Interviewer: The target is a titin-like protein from Neoptera: MANISVSAPEIQEVLPKVTPLKDIVVNEGQPAAFRAQVTGKPVPKVSWYREGALIPTSPDFQMSFEGTTASLVLNTTYEEDSGLFTLRAVNSAGQVESTARLTVKSKD

The starting nanobody, numbered sequentially like the target, is: QVQLVESGGGLVQAGGSLRLSCAASGFTSSIKSTAWYRQAPGKEREWVAAIRLRDGSTKYADSVKGRFTISRDNAKNTVYLQMNSLKPEDTAVYYCYVYSRLFYWGQGTQVTVSA

Folding the sequences together gives this model.
């Protein structure tokens, strides 16, 4: 009996879902935070990228995933922090990404 | 080619001091911040100290506050970590990190603190 791919094993897993990130505009020196709701079965692993590069945890880029909320926080922004930020959520069912732009305006 | 060259690691008795250096070269974009991370055997790499170049602000992990000082010599494009009052739990490979257009890592320098 050819049971197609919609059989029982796939029913137990849920592809990650990520609420879309929103673009952020801030003045230099102000904090900025990207937040998204991330769900899936098994619970996804999340990672953050800036301009395609994986972001390490640091005082520049503080990351957390509490409950269903994934966060990337820049406590103090500089104009050069501007660029595209991507959240990637991955589990055994697949992966999903959301990308948004941070624009940090100079004080002048 | 971007290069980060760490030096200054070694073996030291508890209570002693070491000064790590990281010489940065080959960057075509401005350096935004520099930092030191460390990785002890069997542990994940952890952030230790950072300095942002624009305003010189510094931050430290709680485990090293008051004992370690990060500094930068802009003329030599070199970042330092002065480590005082060293403890055996400070034993780790210490890695230089630079945030510029991308994220850059050195190969690490071993620090061993004996009781």
């Amino acid at each position: 009996m050819a049971n197609i791919s919609v059989s029982a094993p796939e029913i137990q897993e849920v592809l990650p879902k990520v609420t879309p990130l929103k673009d952020i505009v801030v003045n230099e020196g102000q904090p900025a935070a990207f937040r998204a709701q991330v769900t899936g079965k098994p619970v996804p692993k999340v990672s953050w990228y800036r301009e395609g590069a994986l972001i390490p945890t640091s005082p520049d880029f503080q990351m957390s995933f509490e409950g269903t909320t994934a966060s990337l926080v820049l406590n103090t922004t500089y104009e050069e922090d501007s660029g595209l930020f991507t959240l990637r959520a991955v589990n055994s069912a697949g992966q999903v990404e959301s990308t948004a732009r941070l624009t940090v305006k100079s004080k002048d | 080619q971007v290069q980060l060259v760490e030096s200054g690691g070694g073996l030291v008795q508890a209570g002693g001091s070491l000064r790590l250096s990281c010489a940065a070269s080959g960057f075509t974009s401005s350096i935004k911040s520099t930092a030191w991370y460390r990785q002890a055997p069997g542990k994940e790499r952890e952030w230790v100290a950072a300095i942002r170049l624009r305003d010189g602000s510094t931050k430290y992990a709680d485990s090293v506050k008051g004992r370690f000082t990060i500094s930068r010599d802009n003329a030599k494009n070199t970042v330092y970590l002065q480590m005082n009052s060293l403890k055996p739990e400070d034993t780790a490979v210490y890695y230089c990190y630079v945030y510029s257009r991308l994220f850059y890592w050195g190969q690490g320098t071993q620090v061993t603190v004996s009781a």

Designer: All structures and binding effects here are predictions rather than measurements, and they may be mistaken.

Interviewer: What does A50F do in the binder's CDR2?

Designer: It is predicted to boost binding greatly, and it becomes the incumbent. Alanine touches only P59 in a target loop, whereas phenylalanine lies against both P59 and D60. The broad ring probably covers surface that a methyl group cannot reach.

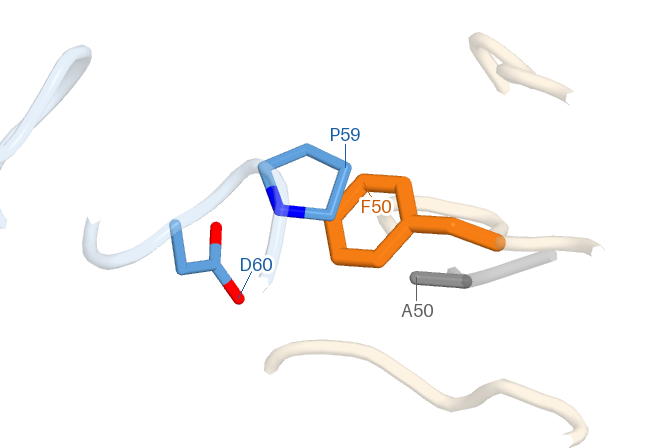
A50F beside target P59 and D60, with the old side chain gray, the new one orange and target residues blue. These views use one predicted model apiece and draw its polar contacts as dashes; only those that persist from model to model count as bonds in the text.

Interviewer: What about F50A+L102G, which also alters CDR3?

Designer: Computed binding goes down sharply. Alanine gives up target D60, and glycine loses leucine's faint contact with target R50 and A53. Binder K32 gains a hydrogen bond to the target's E80 backbone but sits near the like-charged target R50. Losing the ring plausibly matters, though this trial doesn't separate the mutations.

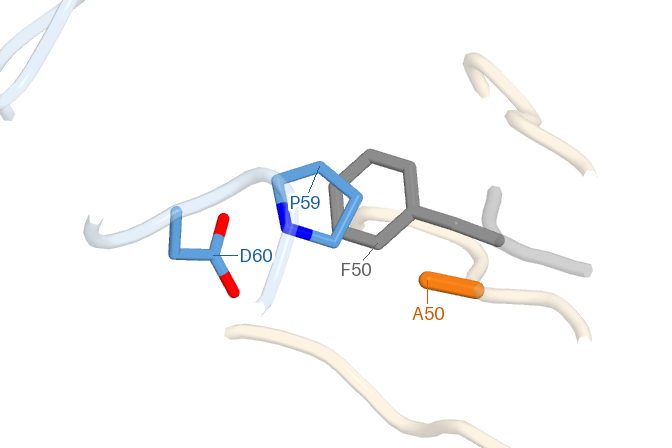
F50A beside target P59 and D60.

Interviewer: How does Y99K fare in CDR3?

Designer: Predicted binding is about level, so the incumbent stays. Lysine still rests against target F61 and replaces tyrosine's hydrogen bond to target D81 with a salt bridge. Any benefit may be offset, since binder R101 now sits near the positive target R50, and binder F103 loses contact with target R50 and A53.

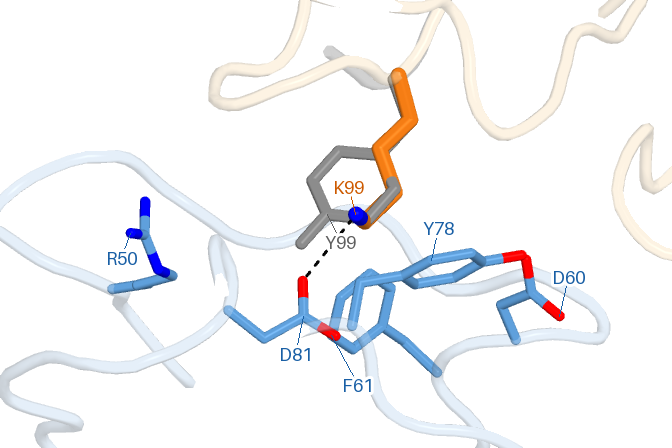
Y99K with target D60, F61 and D81.

Interviewer: And F50I?

Designer: That is a far poorer predicted binder. Isoleucine keeps target P59 but misses D60, as alanine does. Hydrophobicity alone seems insufficient here, with a branched chain unable to match the reach of a flat ring.

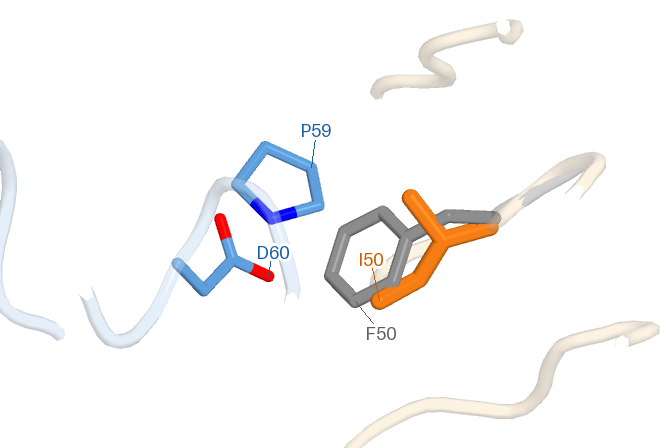
F50I near target P59 and D60, with the old binder laid onto the new pose.

Interviewer: What happens with F103Q in CDR3?

Designer: It is predicted to diminish binding greatly. Phenylalanine nestles among target R50, A53, L54, I55, P56 and F61. Glutamine loses F61 and only grazes the rest, probably because a polar amide is a poor match for this largely nonpolar patch.

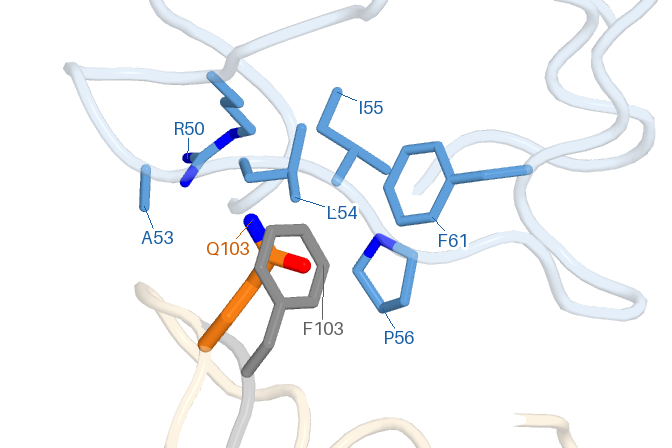
F103Q among target R50, A53, L54, I55, P56 and F61.

Interviewer: What does F50Y give?

Designer: Computed binding hardly moves, and the incumbent keeps phenylalanine. Tyrosine covers the same target P59 and D60 and adds a hydrogen bond to D60, while binder R52 loses its salt bridge to that aspartate. One polar interaction may simply replace another.

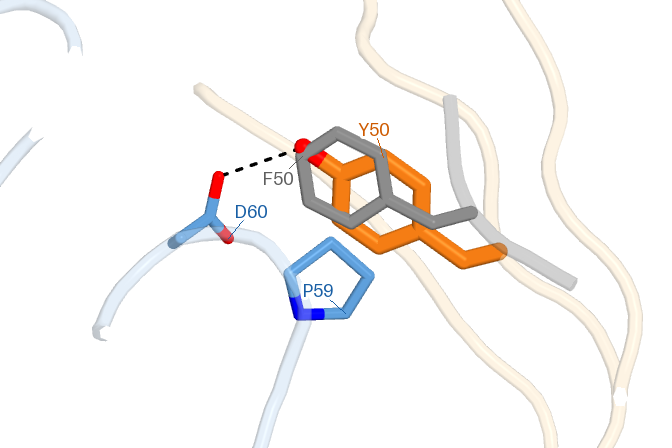
F50Y beside target P59 and D60.

Interviewer: How about Y97A+L102V, both in CDR3?

Designer: The pair makes a much poorer predicted binder. Y97 had leaned on target P56 and L102 had brushed target R50 and A53, but neither replacement holds a lasting contact. Binder F103 also loses target R50, A53 and L54. These CDR3 side chains may help seat it, though I can't divide the blame between them.

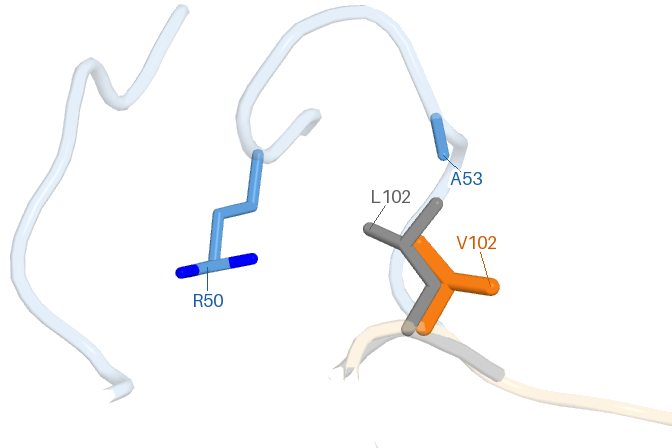
L102V near target R50 and A53.

Interviewer: And K32Y+Y97V, spanning CDR1 and CDR3?

Designer: Computed binding goes down. Lysine had formed salt bridges with target E80 and D81 and touched Y78, whereas the neutral tyrosine only rests against E80. Valine scarcely reaches target P56, and binder S33 loses its hydrogen bond to target D60. Lost charge pairing and lost packing could both contribute.

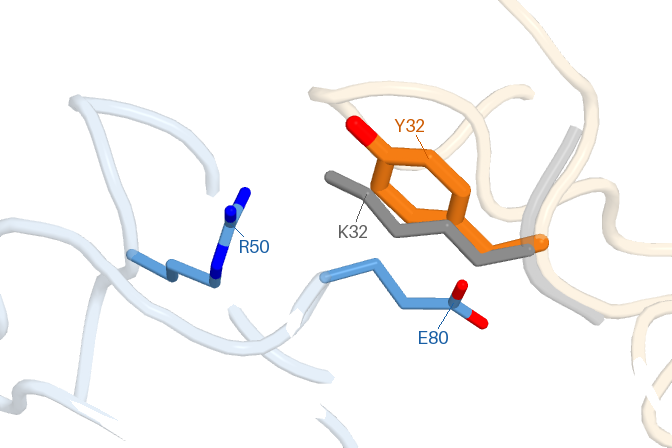
K32Y near target R50 and E80, with the old binder laid onto the new pose.

Interviewer: What comes of R101N+L102I in CDR3?

Designer: Predicted binding is essentially unchanged, so neither is kept. Asparagine preserves the hydrogen bond from the binder's backbone to target R50, which evidently doesn't require arginine. Isoleucine sits more firmly against target A53 than leucine does, with no clear benefit for the pair.

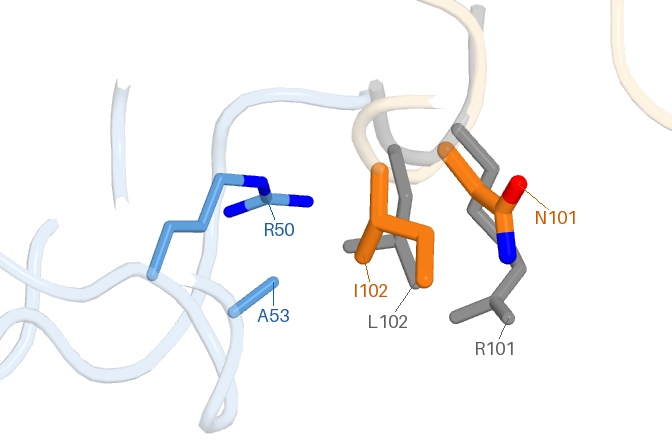
R101N+L102I beside target R50 and A53.

Interviewer: Where does K59Y+F103L land?

Designer: It is predicted to diminish binding substantially. In CDR2, tyrosine touches target P59 just as lysine does. Leucine at 103, however, retains only target I55 from the whole patch under phenylalanine. That loss resembles the one with F103Q, although K59Y could share responsibility.

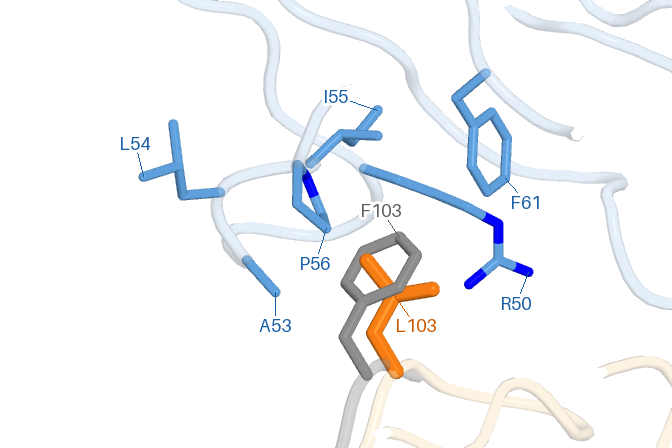
F103L among target R50, A53, L54, I55, P56 and F61.

Interviewer: What does R101W do?

Designer: Computed binding goes up, and the incumbent now carries A50F+R101W. Tryptophan keeps the backbone hydrogen bond to target R50 and adds packing against R50 and E51, while binder L102 settles onto target A53. A large neutral ring probably suits the neighborhood of a target arginine better than another positive charge does. Since neutral asparagine brought no gain alongside L102I, the added surface seems the likelier reason.

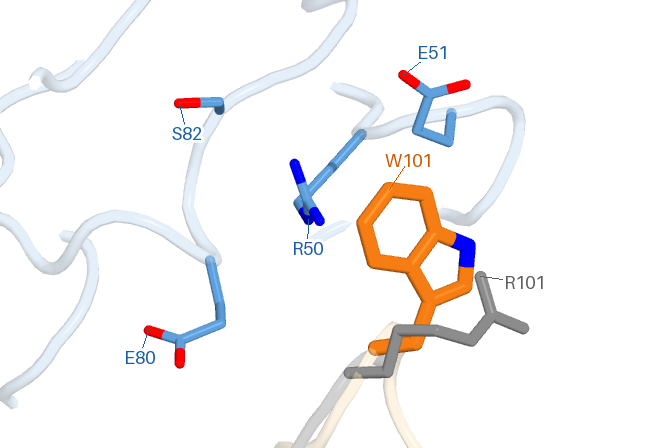
R101W with target R50, E51, E80 and S82.

Interviewer: And Y99V+W101D?

Designer: This is a far poorer predicted binder. In the incumbent, Y99 meets target F61 and D81, and W101 lies against target R50 and E51. The variant can't be placed reliably on the target, so there are no new contacts to explain the result. Removing both rings and adding a negative charge near acidic target residues are possible causes.

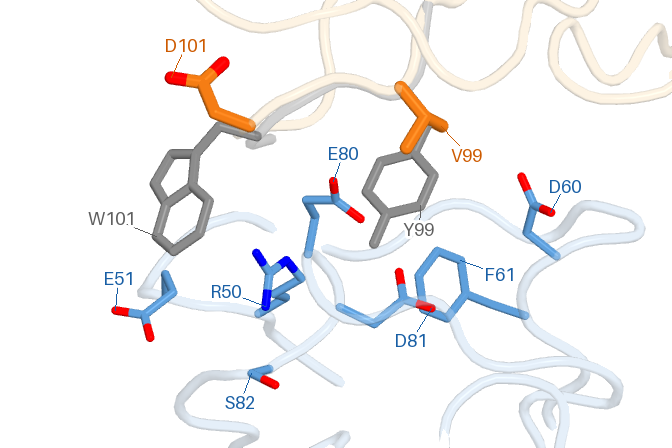
Y99V+W101D laid onto the earlier design's pose, near target R50, E51, F61, E80 and D81.

Interviewer: What about L102G by itself?

Designer: It is predicted to diminish binding. Glycine has no side chain to replace leucine's contact with target A53. Binder W101 also stops packing against target R50, and binder K32 loses its salt bridge to target D81, perhaps because CDR3 becomes more flexible.

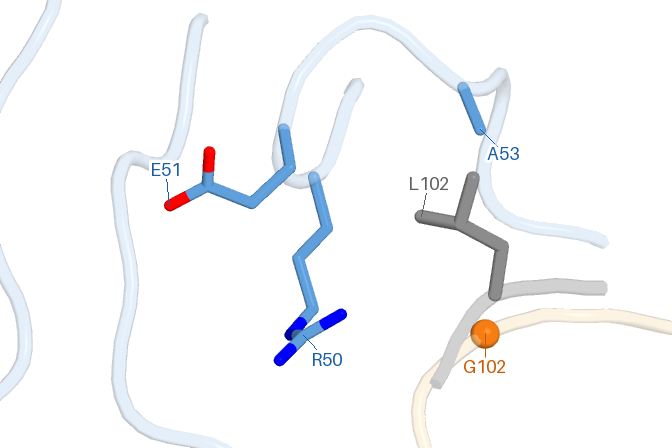
L102G near target R50, E51 and A53.

Interviewer: How does S57V fare in CDR2?

Designer: Computed binding holds about steady, and the incumbent keeps serine. Neither side chain makes a consistent contact with the target, which fits the lack of effect.

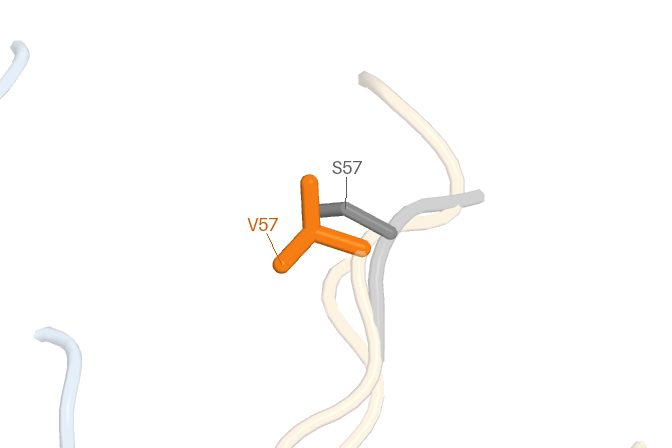
S57V, with no target residue close enough to be drawn.

Interviewer: What happens with F50W+L102G?

Designer: It is a better predicted binder and becomes the incumbent. Tryptophan covers target P59 and D60 and adds a hydrogen bond to D60, while glycine gives up target A53 and just skims target R50. Binder K32 takes over from binder R52 in a salt bridge to target D60, and also bonds to the target's T76 backbone.

Because L102G alone lowers computed binding in the same background, the gain points to tryptophan. Tyrosine also bonds to D60 without a gain, so the larger ring or the rearrangement around K32 may matter more than that bond.

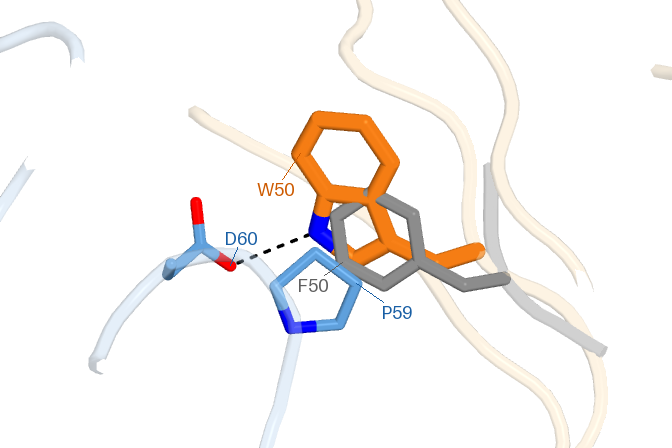
F50W beside target P59 and D60.

Interviewer: What does S30T do in CDR1?

Designer: Computed binding goes down steeply. Serine hydrogen-bonds to target E79 and E80, but threonine makes only glancing contact with E80. Binder K32 also loses its links to target D60 and T76. The extra methyl group may keep the hydroxyl from lining up and so disturb the loop.

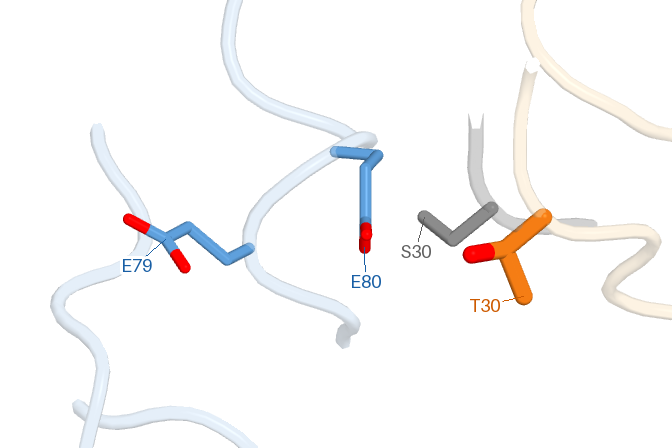
S30T beside target E79 and E80.

Interviewer: And F103R?

Designer: It is predicted to diminish binding severely. Phenylalanine spans target R50, A53 through P56, and F61, whereas the arginine variant has no dependable modelled arrangement to inspect. I infer that a positive charge is unwelcome on a mostly nonpolar patch bordered by target R50.

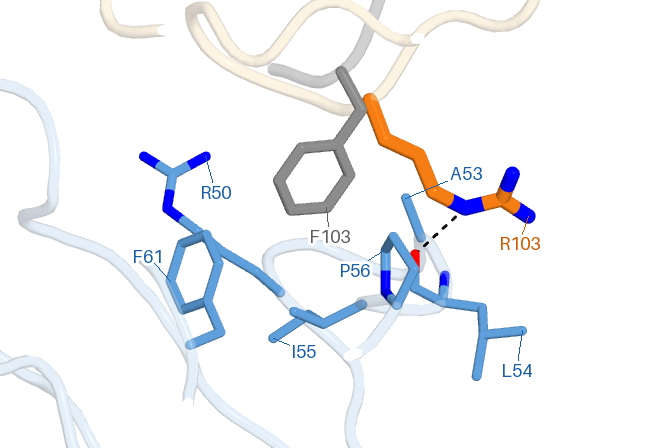
F103R with target R50, A53, L54, I55, P56 and F61.

Interviewer: How about K32Q+W50V?

Designer: That gives a much poorer predicted binder, so the incumbent stands. Glutamine touches only target E80, losing lysine's salt bridges to D60 and D81 and its bond to the T76 backbone. Valine reaches target P59 but not D60. Binder R52 regains its salt bridge to D60, apparently without making up the difference, and either mutation could drive the drop.

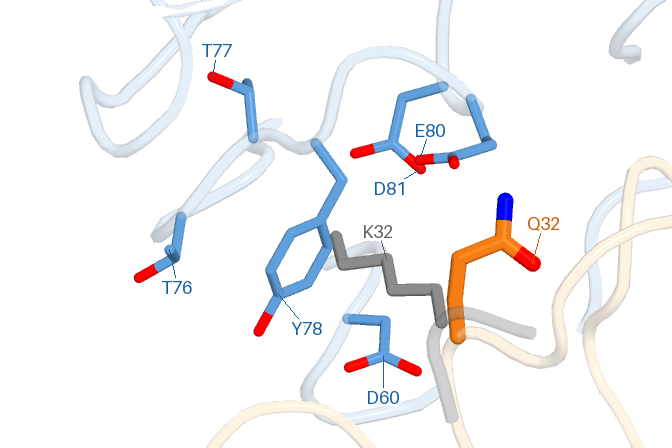
K32Q among target D60, T76, Y78, E80 and D81.

Interviewer: Which design comes out best overall?

Designer: The one carrying A50W+R101W+L102G relative to the start. It is a far better predicted binder than the starting nanobody, and its interface is modelled with confidence.

Its sequence is: QVQLVESGGGLVQAGGSLRLSCAASGFTSSIKSTAWYRQAPGKEREWVAWIRLRDGSTKYADSVKGRFTISRDNAKNTVYLQMNSLKPEDTAVYYCYVYSWGFYWGQGTQVTVSA

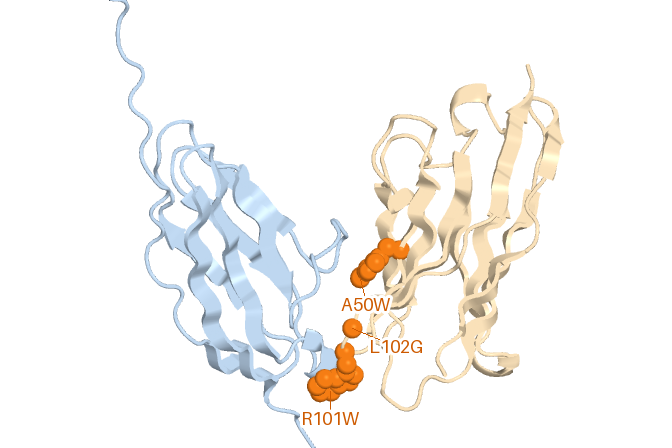
The whole final complex, with the target pale blue, the binder pale orange and side chains that differ from the start as orange spheres.

Interviewer: So what does this target want from a binder?

Designer: The predictions favor aromatic side chains along the target loop from A53 to F61. Binder F103 covers the nonpolar patch, while Y97 and the framework residues Y37, W47 and W105 line the target from P56 to P59. Binder position 50 calls for a ring that reaches both target P59 and D60, with tryptophan faring best. Tryptophan is also favored at 101, where in the final design it keeps its backbone bond to target R50 and lies against target E79 and E80.

For the target's acidic residues, the predictions favor well-placed polar partners: a small serine at 30 for E79 and E80, and lysine at 32 for D60 and D81. At 99, either tyrosine or lysine can engage target F61 and D81.

They argue against small or branched aliphatic residues at binder position 50, polar or charged ones at 103, and threonine at 30. Shrinking Y97 or F103 and neutralizing K32 also look unfavorable, though those changes appear only in paired mutations. Glycine at 102 is carried along with W50, but on its own it is predicted to diminish binding.